# Mutating a minibinder against a fungal cupredoxin

The target is a cupredoxin from the fungus *Tulasnella calospora* MUT 4182, and the sequence used may represent one domain of the protein.

Target sequence: MLFTTLLAPLALLALPFTEAKYRSKTHEVVVGGAAGLVYTPNVVYAQPGDYVRFHFQFKNHTVTQSSFDYPCTPLKGGFTSGFKPVAPDAKKSPTFKIKVHDTNVIWAHCEQVDHCPSGMVFAVNPPRRGNTFWKFLQKAKALAYDDYRKRSEIDEEPEEVSDIEERDINSRITGKAVDSESEE

The binder is a helical miniprotein of 67 residues.

Starting design: MTAAELFEDDDSPVLAGLSPEQKARVKEWGRRQRRRFAEQGRYALFEESAQNFAAFSAETAYDLIFD

Co-folded model of the target and the binder:
Amino acid sequence: MLFTTLLAPLALLALPFTEAKYRSKTHEVVVGGAAGLVYTPNVVYAQPGDYVRFHFQFKNHTVTQSSFDYPCTPLKGGFTSGFKPVAPDAKKSPTFKIKVHDTNVIWAHCEQVDHCPSGMVFAVNPPRRGNTFWKFLQKAKALAYDDYRKRSEIDEEPEEVSDIEERDINSRITGKAVDSESEE
Amino acid sequence: MTAAELFEDDDSPVLAGLSPEQKARVKEWGRRQRRRFAEQGRYALFEESAQNFAAFSAETAYDLIFD
């Protein structure tokens, strides 16, 4: 009789721990506003089951999924909030929420004219090496100047030093952005 | 009023009272957005997005797009 209780302890301990943290943490992100053409924060680390909620502030912005390789191009089948214009004196912020289904990276940008090439990009769970958020940001900014003309603002693209890209072109980590809804 | 009408009809809430140059600029922007959303299979969202601008005066909507 006494040894029957010894069999279950690990199972009991595992179950509570697997649920303790998880649930439904919502990561809040401000879109635009006083900070300018940026997401604040522009990187979020989230677990499966978490949400990211965007609060739109002054001016006109979107949150639109993109691939790593094409930062400022909407991903086909990916999510977008659509345009959420907000006046400078607005008393409430429209919102847009996405669910994080796994730990794969989600890349996003603002579709408003010139915003993405100005650096208005965002990521969930970007890798720390390879296709990093900083590379994503640099790729977006490189588009500001008509790539054909030349490297614009930094004028030199450190292809080798940046170690960039690993040879693995992580060409499309679409994330499972499912969809989301606006709240007000 | 449809999104296409909002950005093309001179008397719509997003155009009424703007100068001819401002109207032309908004119409061009609207045509570009309509095409981009349609090419991505997101035309219904373009409709919703355009309606969000109708809540403002044309001058405010203009500034939100271009300022």

The site on the target consists of loops: Phe58 to Asn60, much of the stretch from Cys72 to Ala87, and Glu111 to Val113. It offers aromatic and proline rings, exposed backbone and several charged side chains. Each round mutates the best binder so far, called the working design, and is judged against it. All structures and binding effects described here come from computation, not experiment.

## Round 1: W29F

W29F ranks far worse than the starting design. The binder's Trp29, in helix 2, rests against the target's Phe83, whereas phenylalanine finds no lasting contact. The binder also shifts, and its Arg42 leaves the target's Thr80. Aromatic character alone seems insufficient here, perhaps because the smaller ring lacks the reach of an indole.

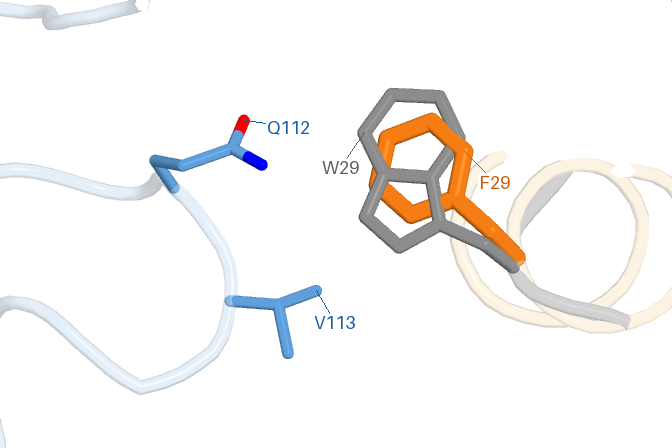
W29F beside the target's Gln112 and Val113, with the old side chain in gray, the new one in orange and target residues in blue. Each close-up shows one of several predicted models, with close polar atoms joined by dashes; a bond that most other predictions lack is treated as absent in the text.

## Round 2: R32A/L45D/F53L

The combination R32A/L45D/F53L scores far below the working design. No reliable binding arrangement emerges, so only the old contacts can be examined. The binder's Arg32 grazes the target's Val113, while in helix 3 Leu45 lies along target residues Thr80 to Gly82 and Phe53 meets Asn60, Phe83 and Pro85. Burying an aspartate or removing an aromatic ring could each be costly, but their effects cannot be separated.

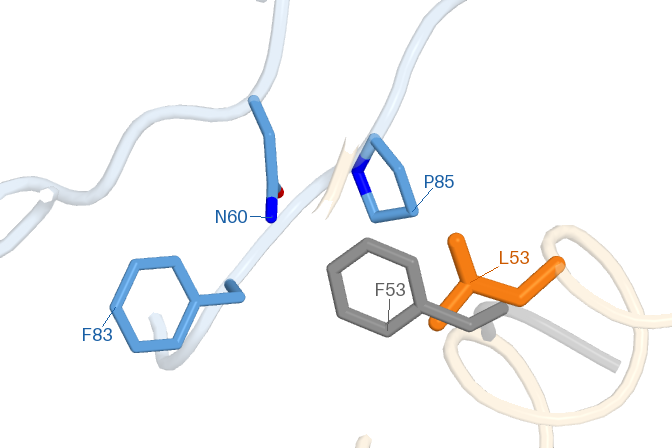
F53L with the target's Asn60, Phe83 and Pro85.

## Round 3: Y43P

Y43P is predicted to strengthen binding and enters the working design. Neither tyrosine nor proline keeps a contact with the target, so the interface does not explain the gain. Position 43 lies at the start of the binder's helix 3, where proline is often well accommodated, and its restricted backbone may help to set the turn into that helix.

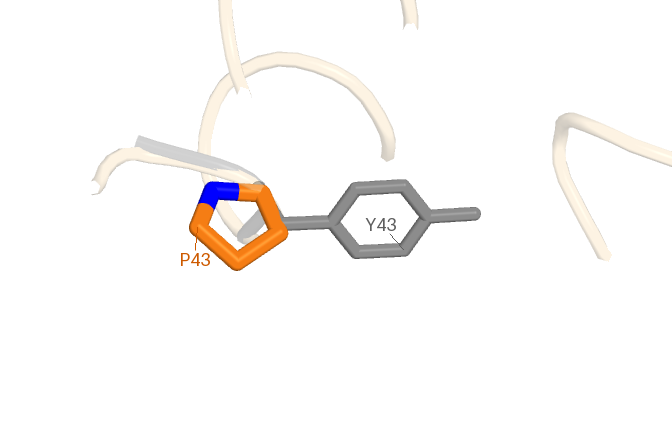
Y43P, with no target residue close enough to be drawn.

## Round 4: W29V

With W29V, the design ranks far worse. Valine fails to maintain the contact that the binder's Trp29 makes with the target's Phe83. At the binder's C-terminus, Asp67 still touches the target's Lys59 but loses its backbone hydrogen bond to it. Together with W29F, this suggests that the position needs the size of tryptophan, which neither smaller hydrophobic residue supplies.

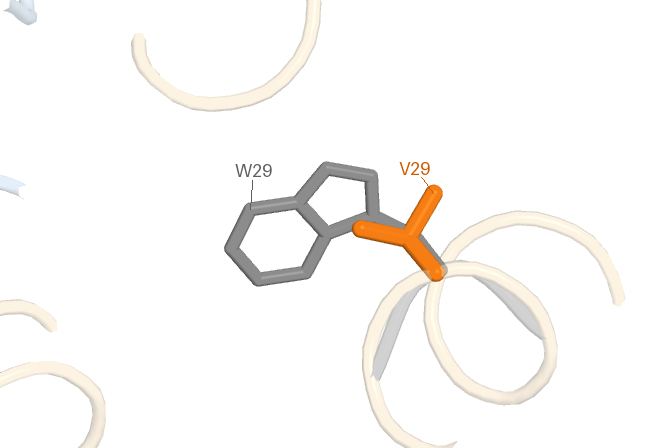
W29V, with no target residue within drawing distance.

## Round 5: I65L

I65L scores above the working design and is carried forward. Both residues, in the binder's helix 4, form a hydrogen bond from their backbone to the target's Gln112, so no new contact accounts for the improvement. Leucine generally suits a helix better than the β-branched isoleucine, and may therefore hold this backbone in place more easily.

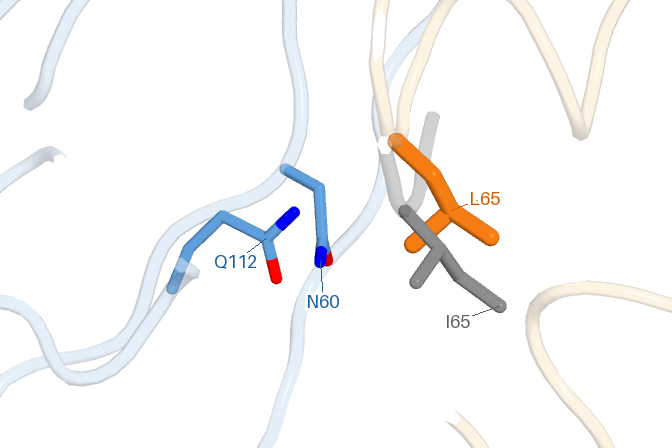
I65L near the target's Asn60 and Gln112.

## Round 6: P43L/F56Y/L65I

P43L/F56Y/L65I is predicted to weaken binding. The binder's Phe56, in a loop, lies against the target's Pro85; tyrosine keeps that contact, reaches Ala87 and hydrogen-bonds to the backbone of both. Position 43 remains out of contact and position 65 retains its backbone bond to the target's Gln112, but a hydrogen bond from the binder's Trp29 to Gln112 disappears. Since this round also removes both earlier improvements, it cannot show whether Tyr56 itself helps or harms.

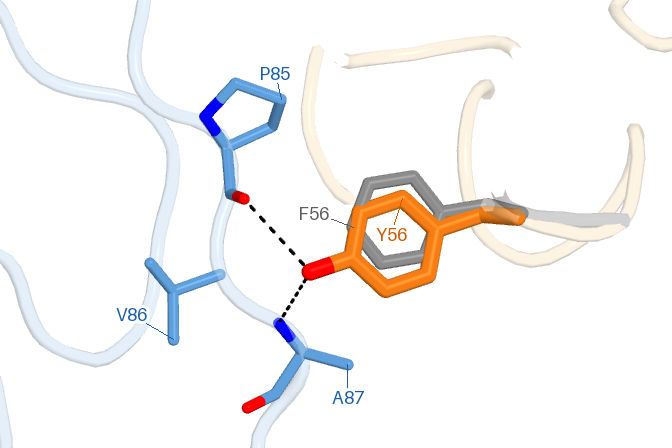
F56Y with the target's Pro85, Val86 and Ala87.

## Round 7: N52Q/T60E/D63R

N52Q/T60E/D63R ranks better, and all three mutations join the working design. In the binder's helix 3, Gln52 does what asparagine did, hydrogen-bonding to the backbone of the target's Phe83 and lying against Pro85. In helix 4, position 60 stays clear of the target and position 63 only brushes its Lys59. The binder's Phe53 and Leu64 actually lose contact with Phe83 and Val86, respectively. The contacts thus leave the gain unexplained. The longer amide might fit more comfortably, or the helices might be more stable, but no single mutation can be credited.

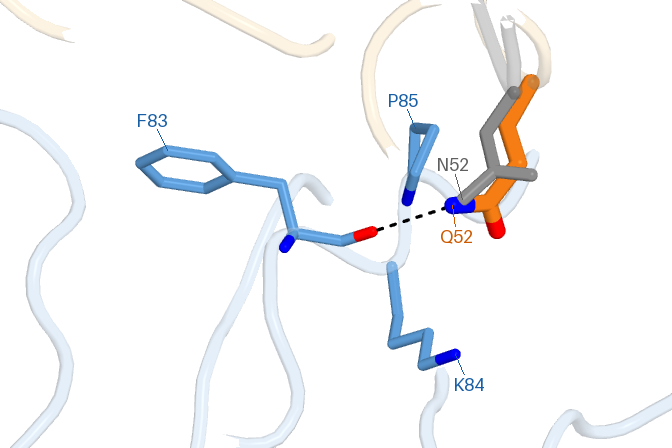
N52Q alongside the target's Phe83, Lys84 and Pro85.

## Round 8: F56W

A large predicted weakening of binding follows F56W. The binder's Phe56 covers the target's Pro85 and Ala87, whereas tryptophan lies against Val86 and Ala87 and gives up the proline. Aromatic rings stack favorably on proline, and the larger indole apparently cannot take up the same position.

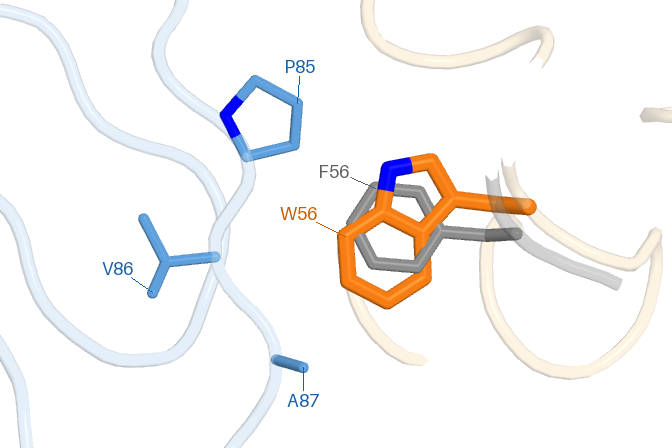
F56W beside the target's Pro85, Val86 and Ala87.

## Round 9: D67Q

D67Q leaves the ranking essentially unchanged and is not retained. The binder's terminal residue hydrogen-bonds to the target's Lys59 through its backbone in both versions, which probably explains why removing the side-chain charge matters so little.

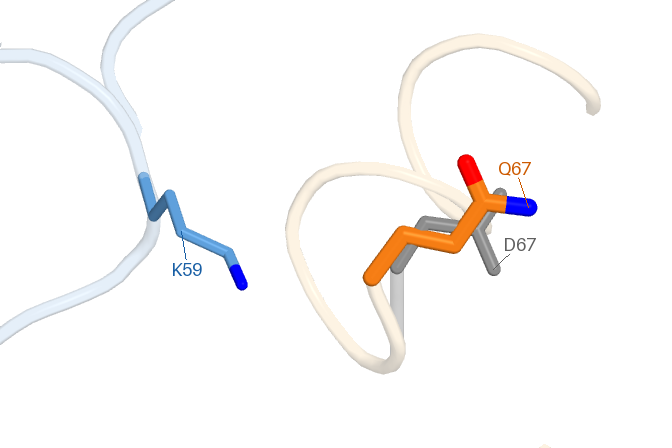
D67Q and the target's Lys59.

## Round 10: Q40R/S49N/L65E

The design carrying Q40R/S49N/L65E ranks far worse. Its placement on the target is too uncertain for new contacts to be read. Beforehand, the binder's Gln40 touches the target's Pro74, Ser49 sits against Phe83 and hydrogen-bonds to its backbone, and the backbone of Leu65 bonds to Gln112. Asparagine may crowd the space that serine fills, or either new charge may be poorly placed; the round does not distinguish these possibilities.

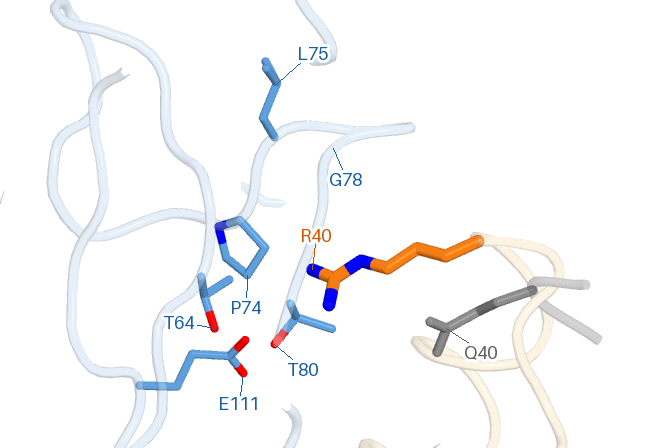
Q40R among the target's Thr64, Pro74, Leu75, Gly78, Thr80 and Glu111.

## Round 11: Q40Y

Q40Y scores about level with the working design, which keeps glutamine. Tyrosine at this position in the binder's helix 2 preserves the contact with the target's Pro74, and the binder's Phe37 gains one with Glu111. The position evidently has room for a ring, although the added contact brings no predicted benefit.

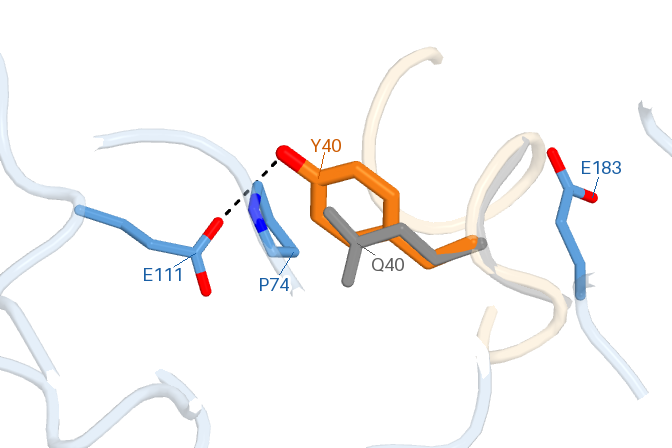
Q40Y with the target's Pro74, Glu111 and Glu183.

## Round 12: R63D

Restoring aspartate through R63D makes no appreciable difference to the ranking, and arginine stays. Either residue only skims the target's Lys59. The binder's Arg36 loses its salt bridge to the target's Glu111, and Asp67 its backbone bond to Lys59, without evident cost. The gain in round 7 therefore probably comes from N52Q, T60E or both.

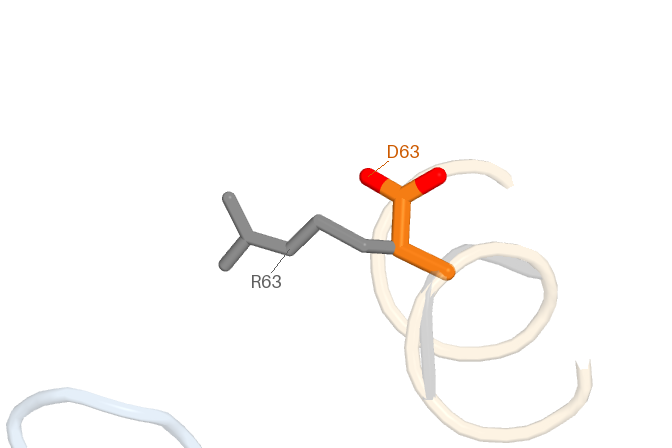
R63D, with no target residue near enough to appear.

## Round 13: E47D

E47D ranks about the same and is set aside. Neither acid forms a persistent contact with the target from this position in the binder's helix 3, so shortening the side chain while preserving its charge has little to disturb.

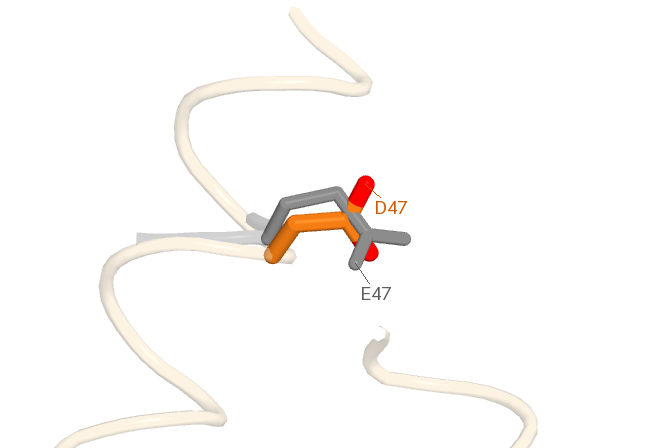
E47D, with no target residue in drawing range.

## Round 14: F37A

F37A has little predicted effect on binding, and the working design keeps phenylalanine. The binder's Phe37, in helix 2, contacts the target's Gly82 and Phe83; alanine holds on to neither, and the binder settles somewhat differently. Other residues around Phe83 may compensate. Unlike Trp29, this aromatic neighbor of Phe83 appears dispensable, so a contact alone does not establish a residue's importance.

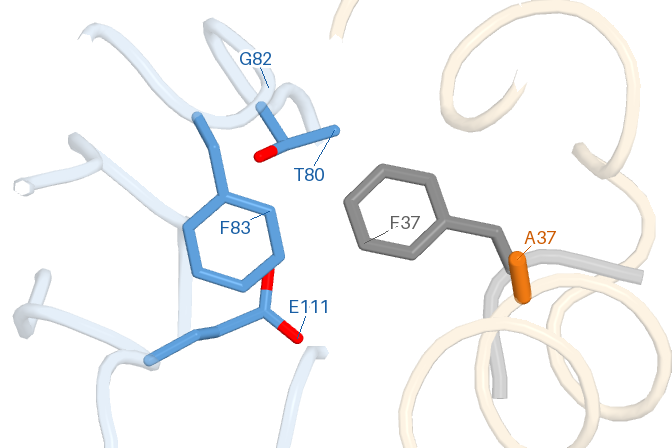
F37A with the target's Thr80, Gly82, Phe83 and Glu111.

## Round 15: R63K

R63K scores much like the working design and is not adopted. Lysine, like arginine, makes only glancing contact with the target's Lys59. With aspartate also tolerated, charge at this peripheral binder position seems to matter little.

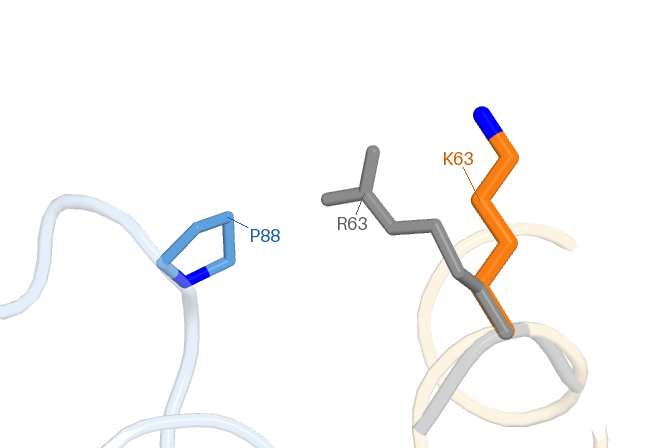
R63K near the target's Pro88.

## Round 16: Q33A/Q40L/L65V

Q33A/Q40L/L65V scores below the working design. The binder's Gln33, in helix 2, lies against the target's Phe83, which alanine scarcely reaches. Leu40 keeps the contact with Pro74, and Val65 the backbone bond to Gln112. The binder moves, bringing its Arg36 to Pro74 and Phe53 to Phe83 while drawing Arg42 away from Thr80. Reduced cover over Phe83 could contribute, as could a β-branched residue at 65, consistent with round 5, but neither is tested alone here.

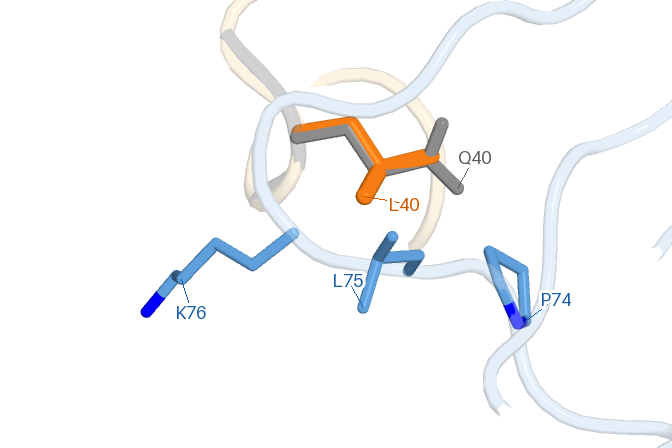
Q40L beside the target's Pro74, Leu75 and Lys76.

## Round 17: D67E

With D67E, predicted binding hardly changes, and aspartate remains. The binder's backbone hydrogen bond to the target's Lys59 persists. As with glutamine, the result suggests an interaction that is largely indifferent to the side chain.

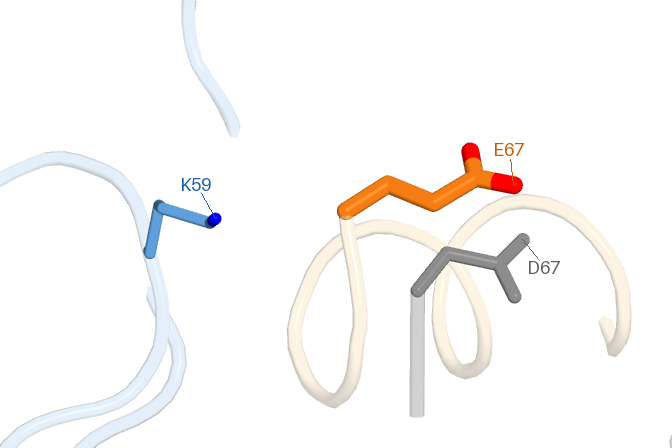
D67E and the target's Lys59.

## Round 18: L45F

L45F ranks far worse than the working design. The binder's Leu45 fits against the target's Gly82, but phenylalanine meets Thr80 instead and the binder is displaced. Its Phe37 also leaves Gly82, and its Arg42 exchanges a hydrogen bond to the backbone of Gly78 for contact with Pro74 and a salt bridge to Glu111. The binder's Arg32 moves close to the target's Arg151, a like charge. The ring is probably too bulky for the close approach that glycine permits, and the new salt bridge does not make up for it.

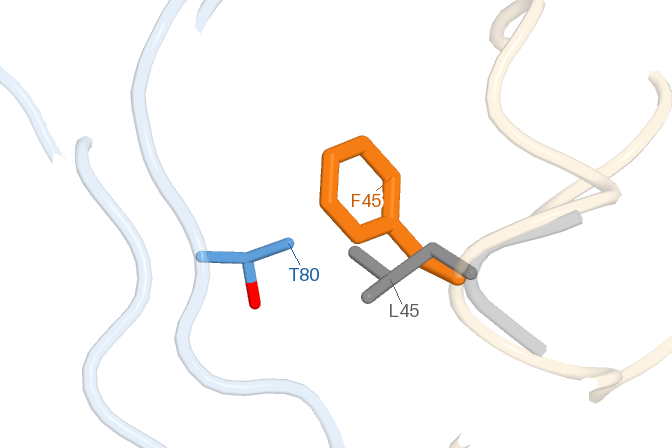
L45F against the target's Thr80.

## The final design

The best design overall is the one from round 7, carrying Y43P/N52Q/T60E/D63R/I65L. It ranks far better than the starting design, and its interface is predicted with confidence.

Final design: MTAAELFEDDDSPVLAGLSPEQKARVKEWGRRQRRRFAEQGRPALFEESAQQFAAFSAEEAYRLLFD

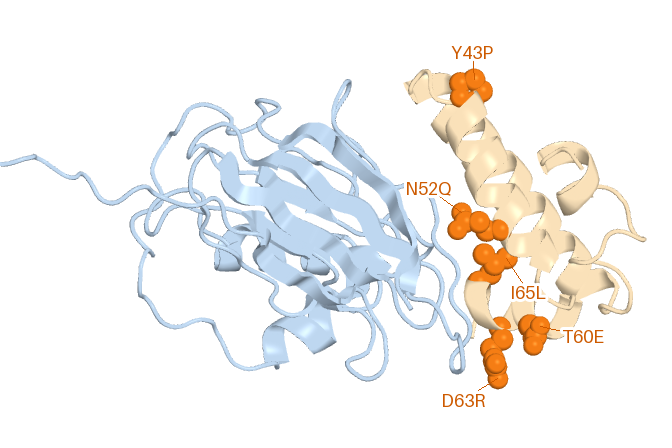
The final complex, with the target in pale blue, the binder in pale orange and side chains that differ from the start as orange spheres.

## What this target asks of a binder

The predictions favor an interface centered on the target's Gly82, Phe83 and Pro85. The clearest preferences in the binder are tryptophan at 29, which contacts Phe83 and hydrogen-bonds to Gln112; leucine at 45, against Gly82; and phenylalanine at 56, over Pro85 and Ala87. Smaller residues at 29 and bulkier rings at 45 or 56, as tested with phenylalanine and tryptophan respectively, are to be avoided.

Around these, the binder's Ser49 and Gln52 offer polar side chains to the backbone of Phe83, Gln33 and Phe46 touch that residue, and Phe53 meets Asn60 and Pro85. At the edges, the binder's Arg42 bonds to the backbone of Gly78, and Leu64 lies against Phe58 and Lys59. These residues are reasonable to preserve, although their individual contributions remain unresolved.

The predictions also favor proline at binder position 43 and leucine over isoleucine at 65, probably for reasons of backbone shape, along with glutamate at 60 in company with Gln52. Positions 37, 40, 47, 63 and 67 tolerate the single mutations tried. Overall, the modelled target rewards side chains of the right size at its central loop and a well-supported binder backbone more than additional contacts or charges at the rim.